Mutating a Helical Minibinder Against a DUF86 Protein

The target was a DUF86 domain-containing protein from Methanocorpusculaceae.

Target sequence: MSPRKDIQVYLLDILTQIEVIESELPAISREEFMKRALYQNAMIRSIEVIGEAAKNIPDTYKAEHPEIMWKQMAGTRDKLIHGYAAIDLVQIWNILQYDIPSLKIDIQKLMSG

Starting binder sequence: SMSPEEARARLGEVNRLIAEARARIRELKAAIHEVIRALKASDSEETEARFESLKEQLIATLIALARLRRERRYLESRL

Predicted structure:
Amino acid sequence: MSPRKDIQVYLLDILTQIEVIESELPAISREEFMKRALYQNAMIRSIEVIGEAAKNIPDTYKAEHPEIMWKQMAGTRDKLIHGYAAIDLVQIWNILQYDIPSLKIDIQKLMSG
Amino acid sequence: SMSPEEARARLGEVNRLIAEARARIRELKAAIHEVIRALKASDSEETEARFESLKEQLIATLIALARLRRERRYLESRL
């Protein structure tokens, strides 16, 4: 069953930001990411948008799809909003490398119905 | 096999197509947000069909962008 239109828009926002990450990340080494605020800020912004979209998706829908890390996405966004001092760049790098590819697959399945 | 000069020329074209796809994604997202506002005001079959069309176009554009990004990576590996 297709989700409501507002949920579909949030899922599309997530996919769009994943494409931004995937278009930029392969050109960035881990060393460069840890050293350059430009790369950090670009990737963090995309993760913030992903987390914001995840927060806007209803809990009832999230309960139907427990394979997706909804709480992790929203929690990461909340840490980022409360300031850079709380940001663990190693954690952000690991999200980009390991969690984003898995999330892409899961969201694509939801959109293809 | 492709010469370095041919690879540079194709890479330039691929970068142009990537920029076009990203611009198209921005346009499609704006159109989708407009249609969602229209659906909140009025629930017509025409507006529903427009939403589904825009969604399909956005997904297709994202797929095309992914293919272009893979080709760019290939071309860059040749240079």

All structures here were modeled, so every effect on binding is a prediction and not a measurement.

Round 1 changed I to H at position 36, in the binder's first helix, and the mutation was computed to be strongly favorable. The starting design had no reliable placement on the target, whereas the variant settled with H36 against target K5, D6 and V9. A flat ring with polar nitrogens may suit this mix of charged and nonpolar neighbors better than branched isoleucine. The variant became the parent, the best design so far and the basis for further mutations.

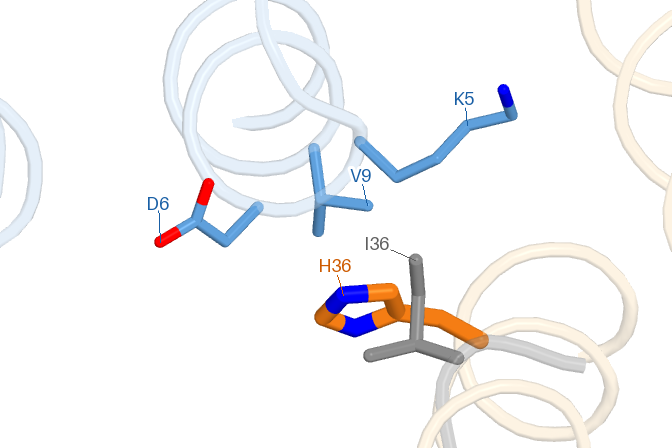
I to H at binder position 36 is shown with target K5, D6 and V9, with the old side chain in gray, the new one in orange and target residues in blue. Only one of the repeated predictions is pictured each time, with dashes for its possible hydrogen bonds; the text counts only contacts that most of the models share.

Round 2 combined H to S at position 33 with two mutations in the second helix, L to N at position 62 and A to S at position 66. The variant was expected to be a weaker binder, and it docked differently. Binder H33 had rested on target V9 and hydrogen-bonded to D13, but serine only grazed V9. Position 62 moved from target L15 and E19 to T16, while position 66 traded a faint contact with target K104 for a hydrogen bond to E24. No single mutation could be blamed, and the parent was kept.

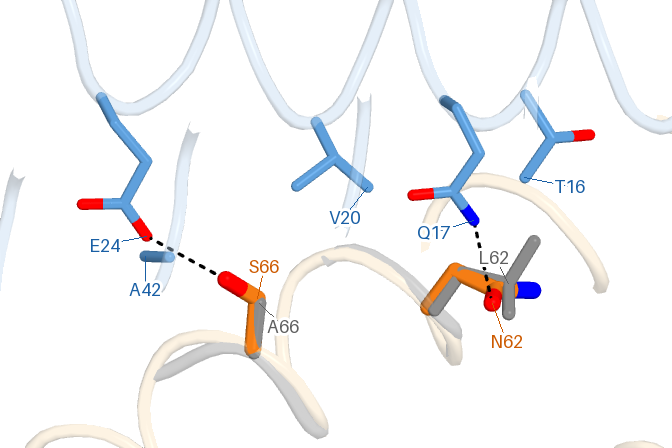
L to N at position 62 and A to S at position 66 are shown with target T16, Q17, V20, E24 and A42, with the old binder overlaid on the new pose.

In round 3, L to E at position 58 was computed to be strongly unfavorable. This second-helix leucine had lain against target L12 and T16, and with glutamate the complex could no longer be modeled with confidence. Burying a carboxylate beside a leucine probably cost hydration without supplying a partner for the charge. L58 stayed.

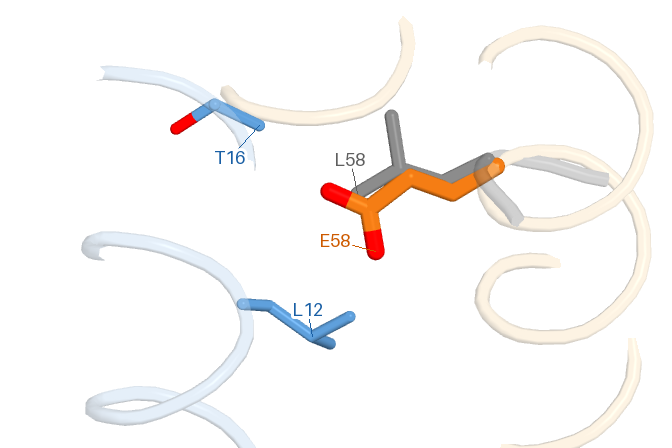
L to E at position 58 is shown with target L12 and T16, with the variant overlaid on the parent's pose.

Round 4 tried H to L at position 36, giving what was expected to be a weaker binder. Leucine reached the same target residues, K5, D6 and V9. Elsewhere, binder K29 gained a salt bridge to target D13, but binder R22 and I25 lost their contacts with target E19. Histidine may fit the charged surroundings better, and it was retained. Yet leucine supported a defined pose where the equally nonpolar isoleucine had not, so shape probably mattered too.

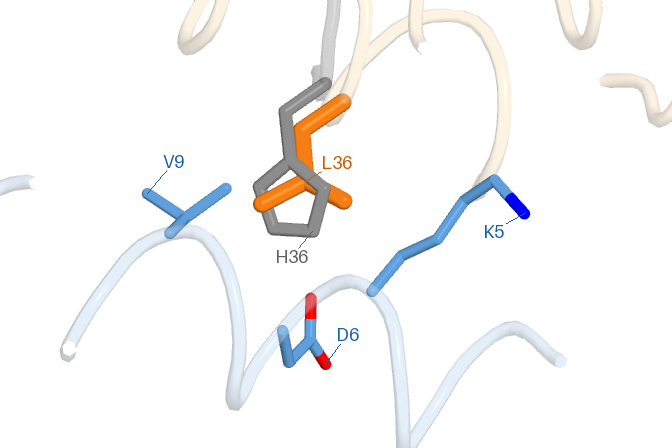
H to L at position 36 is shown with target K5, D6 and V9.

Round 5 replaced R with N at position 73, and the mutation was computed to be about neutral. Neither side chain, late in the second helix, made lasting contact with the target, which probably explains why the lost charge mattered little. The mutation was not carried forward.

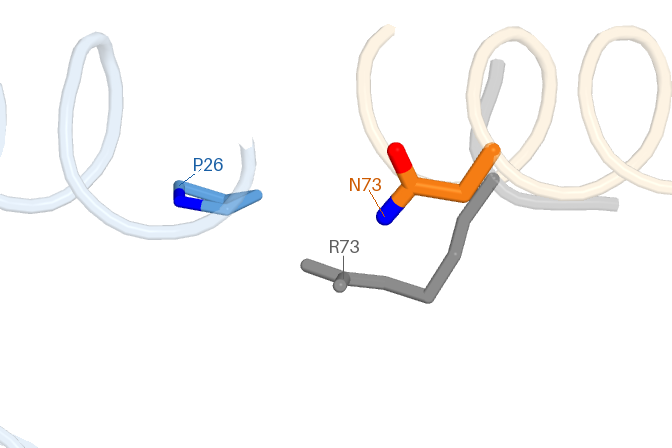
R to N at position 73 is shown with target P26.

With L to N at position 65, round 6 produced a design expected to be a stronger binder. The leucine, in the second helix, had simply leaned on target E19, whereas asparagine hydrogen-bonded to it. An amide can satisfy a carboxylate as a hydrocarbon cannot. This apparently outweighed two side effects: binder R22 lost a hydrogen bond to target S23, and binder R69 came near the like charge of target K104. The variant became the parent.

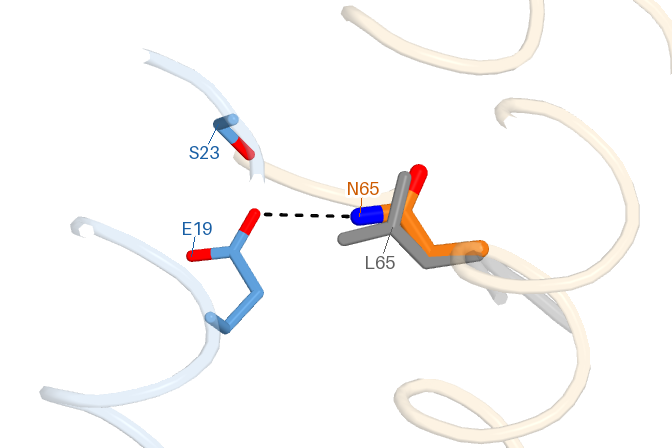
L to N at position 65 is shown with target E19 and S23.

The mutation in round 7, K to I at position 55, was computed to be highly unfavorable. This second-helix lysine had done two jobs, hydrogen-bonding to target Q8 while lying along target L12 and M111. Isoleucine is shorter and has no polar tip, so it probably could not do both. The variant had no dependable pose, and K55 was kept.

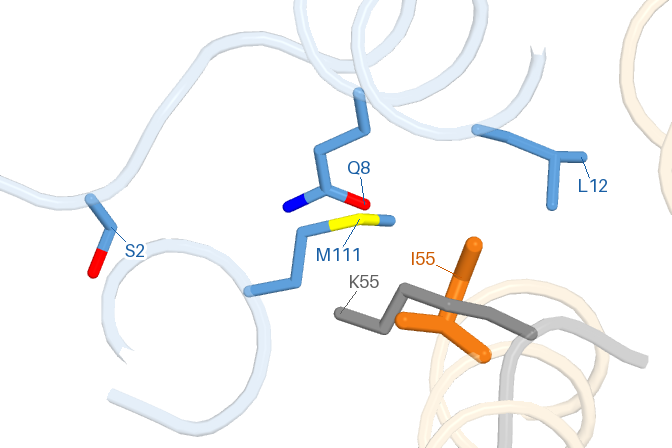
K to I at position 55 is shown with target S2, Q8, L12 and M111.

Round 8 introduced L to K at position 39, F to M at position 51 and R to H at position 69. The result was expected to be a much weaker binder, with no convincing placement. In the parent, L39 brushed target K5, F51 covered target K5, Q8 and V9, and R69 formed salt bridges with target E19 and E22. A new positive charge near K5, a missing aromatic ring and lost ion pairs could each have contributed. All three mutations were discarded.

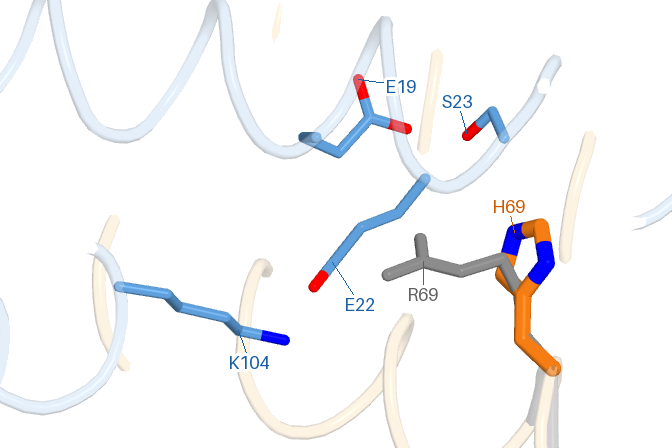
R to H at position 69 is shown with target E19, E22, S23 and K104, with the variant overlaid on the parent's pose.

In round 9, H to Y at position 36, F to E at position 51 and A to G at position 66 were together computed to be strongly unfavorable. Binder H36 and F51 had shared the target surface around K5 and V9, while A66 only skimmed target K104. Tyrosine may have crowded that surface, glutamate removed a nonpolar ring, and glycine tends to loosen helices. The pose became uncertain, the causes could not be separated, and the parent stood.

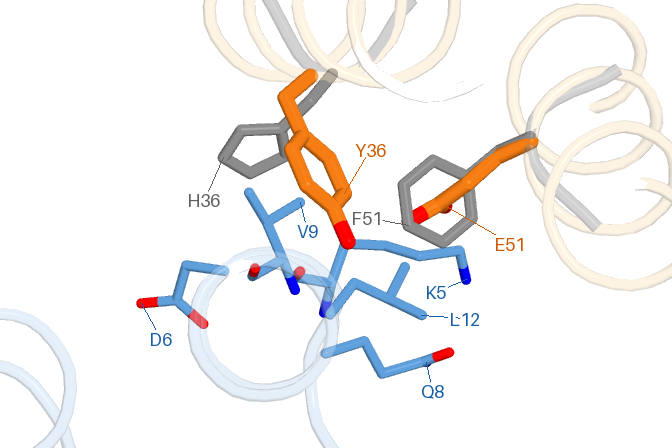
H to Y at position 36 and F to E at position 51 are shown with target K5, D6, Q8, V9 and L12, with the variant overlaid on the parent's pose.

Round 10 changed L to F at position 62, and the variant was expected to be a weaker binder. Phenylalanine kept leucine's contacts with target L15 and E19 and added T16. However, binder I25 and L58 both lost touch with T16, and binder R22 lost its salt bridge to E19. The larger ring seems to have gained its contact at its neighbors' expense, so leucine remained.

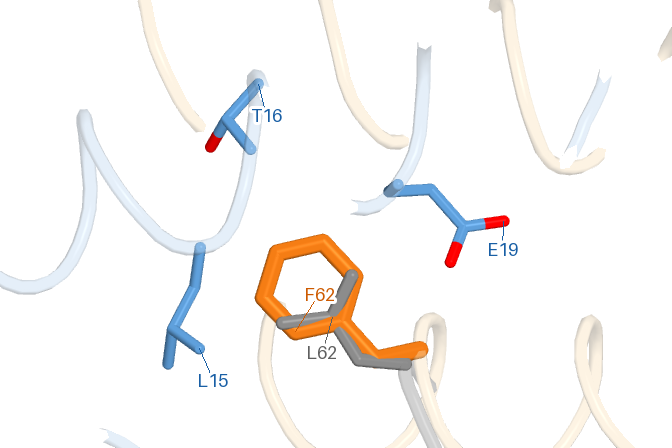
L to F at position 62 is shown with target L15, T16 and E19.

Round 11 brought together L to E at position 39, I to T at position 59 and R to A at position 72, a set computed to be highly unfavorable. No trustworthy pose emerged. Binder L39 and R72 had made only glancing contacts, with target K5 and S23 respectively, whereas I59 had nestled against target L12 and M111. A smaller, more polar threonine on that hydrophobic patch was a plausible cause, although it was never tested alone. The set was dropped.

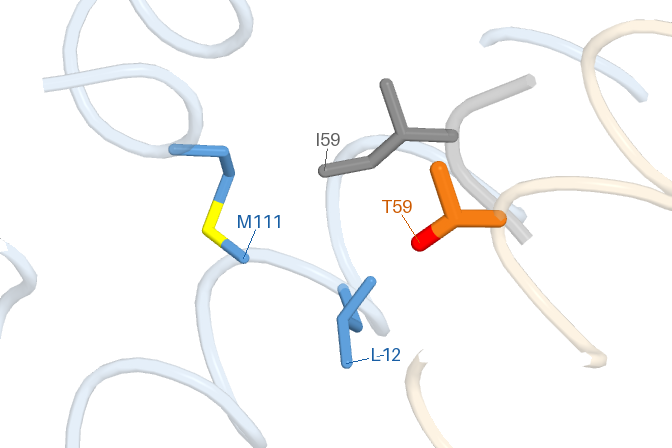
I to T at position 59 is shown with target L12 and M111.

Round 12 tested L to N at position 58, and the design was expected to be a far weaker binder. Leucine's contacts with target L12 and T16 gave way to an unresolved pose. Asparagine is uncharged, so charge alone could not account for both this result and that of glutamate. The position appeared to need a hydrophobic side chain, and L58 was again retained.

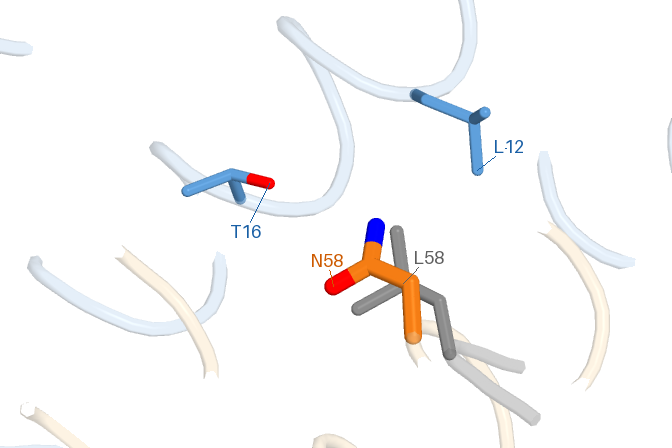
L to N at position 58 is shown with target L12 and T16.

In round 13, E to D at position 48 was computed to make little difference. Both acids, early in the second helix, formed a salt bridge with target K5, whose flexible side chain could presumably accommodate either length. The parent was unchanged.

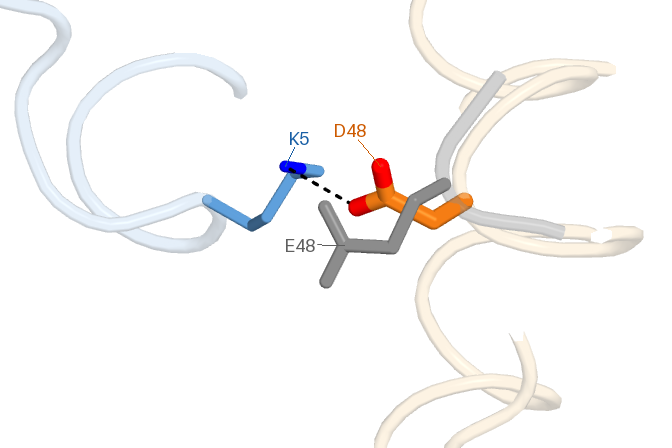
E to D at position 48 is shown with target K5.

For round 14, F to W at position 51 was computed to be unfavorable. Tryptophan covered the same target residues, K5, Q8 and V9, and binder K29 gained a hydrogen bond to target T16. But binder E52 lost its salt bridge to K5, and binder K55 came away from target L12. As at position 62, extra bulk seemed to disturb the neighbors. Phenylalanine was kept.

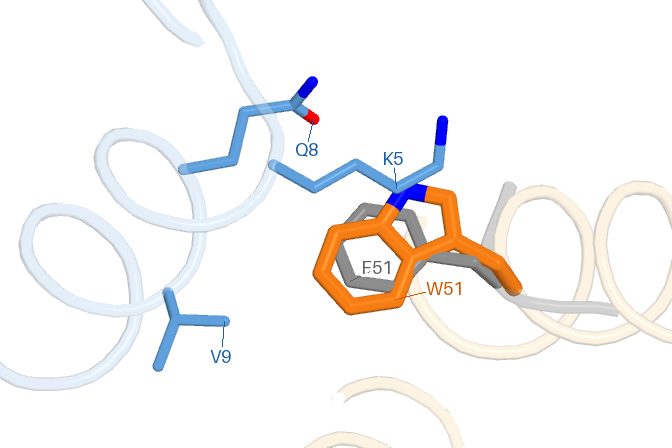
F to W at position 51 is shown with target K5, Q8 and V9.

Round 15 combined K to S at position 29, T to S at position 47 and E to D at position 48, and the variant was expected to be a stronger binder. In the first helix, K29 had rested against target T16, while S29 just reached target D13. Position 47 had no persistent target contact in either form, and D48 preserved the salt bridge to target K5. Binder I25 and L58 also lost contact with T16, so the contacts did not explain the gain. The mutation at 48 had been neutral alone, which pointed to the serines or to the combination. All three passed into the new parent.

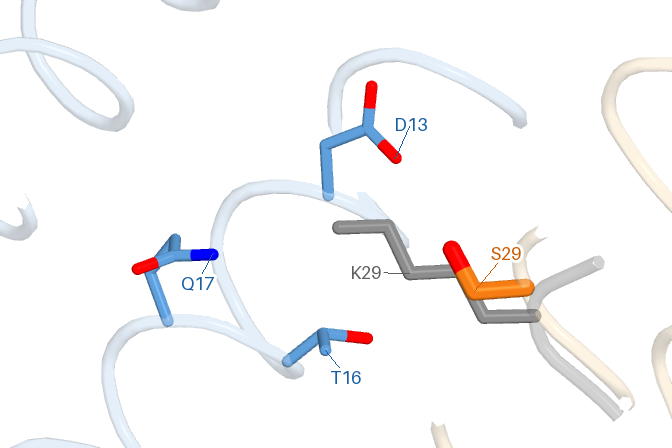
K to S at position 29 is shown with target D13, T16 and Q17.

Round 16 changed N to Q at position 65, a mutation computed to be unfavorable. Glutamine still touched target E19 but no longer hydrogen-bonded to it, and binder R22 lost contact with target S23. One extra methylene probably put the amide out of position. Neither leucine nor glutamine made the hydrogen bond, and asparagine was retained.

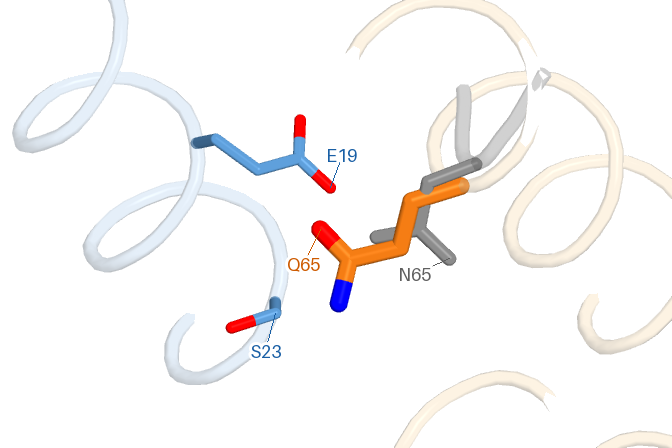
N to Q at position 65 is shown with target E19 and S23.

The best design overall was that of round 15, carrying S29, H36, S47, D48 and N65. It had a confidently modeled interface and was expected to be a much stronger binder than the starting design.

Final binder sequence: SMSPEEARARLGEVNRLIAEARARIRELSAAIHEVHRALKASDSEESDARFESLKEQLIATLIANARLRRERRYLESRL

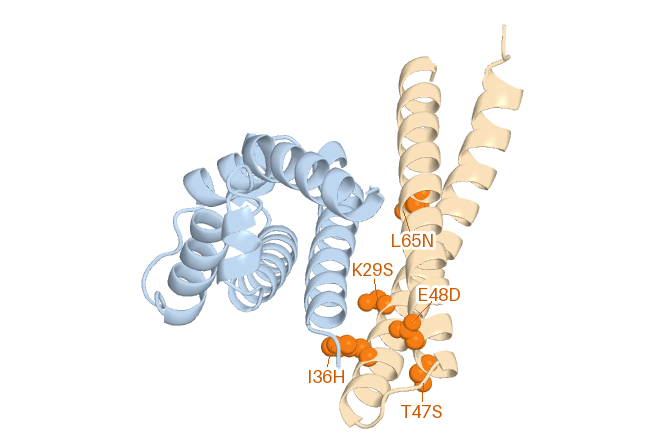
The whole final complex is shown with the target in pale blue, the binder in pale orange and the side chains that differ from the start as orange spheres.

Against this helical target surface, the predictions favored a hydrophobic center with well-fitted polar groups on either side. Binder I32, L58 and I59 gathered around target L12, with I59 also reaching M111, and binder K55 joined them while hydrogen-bonding to target Q8. At one end, histidine at 36 and phenylalanine at 51 covered target K5 and V9, acids at 48 and 52 paired with K5, and binder H33 hydrogen-bonded to target D13. At the other, target E19 was met by leucine at 62, a short amide at 65 and arginine at 69, which also paired with target E22, while binder R22 paired with target E24.

The predictions argued against polar or charged residues at 58, isoleucine at 55, isoleucine or leucine at 36, larger rings at 51 and 62, and a longer amide at 65. They left room for either acid at 48 and for asparagine at 73. Throughout, they favored side chains that matched the target's local chemistry without displacing their neighbors' contacts.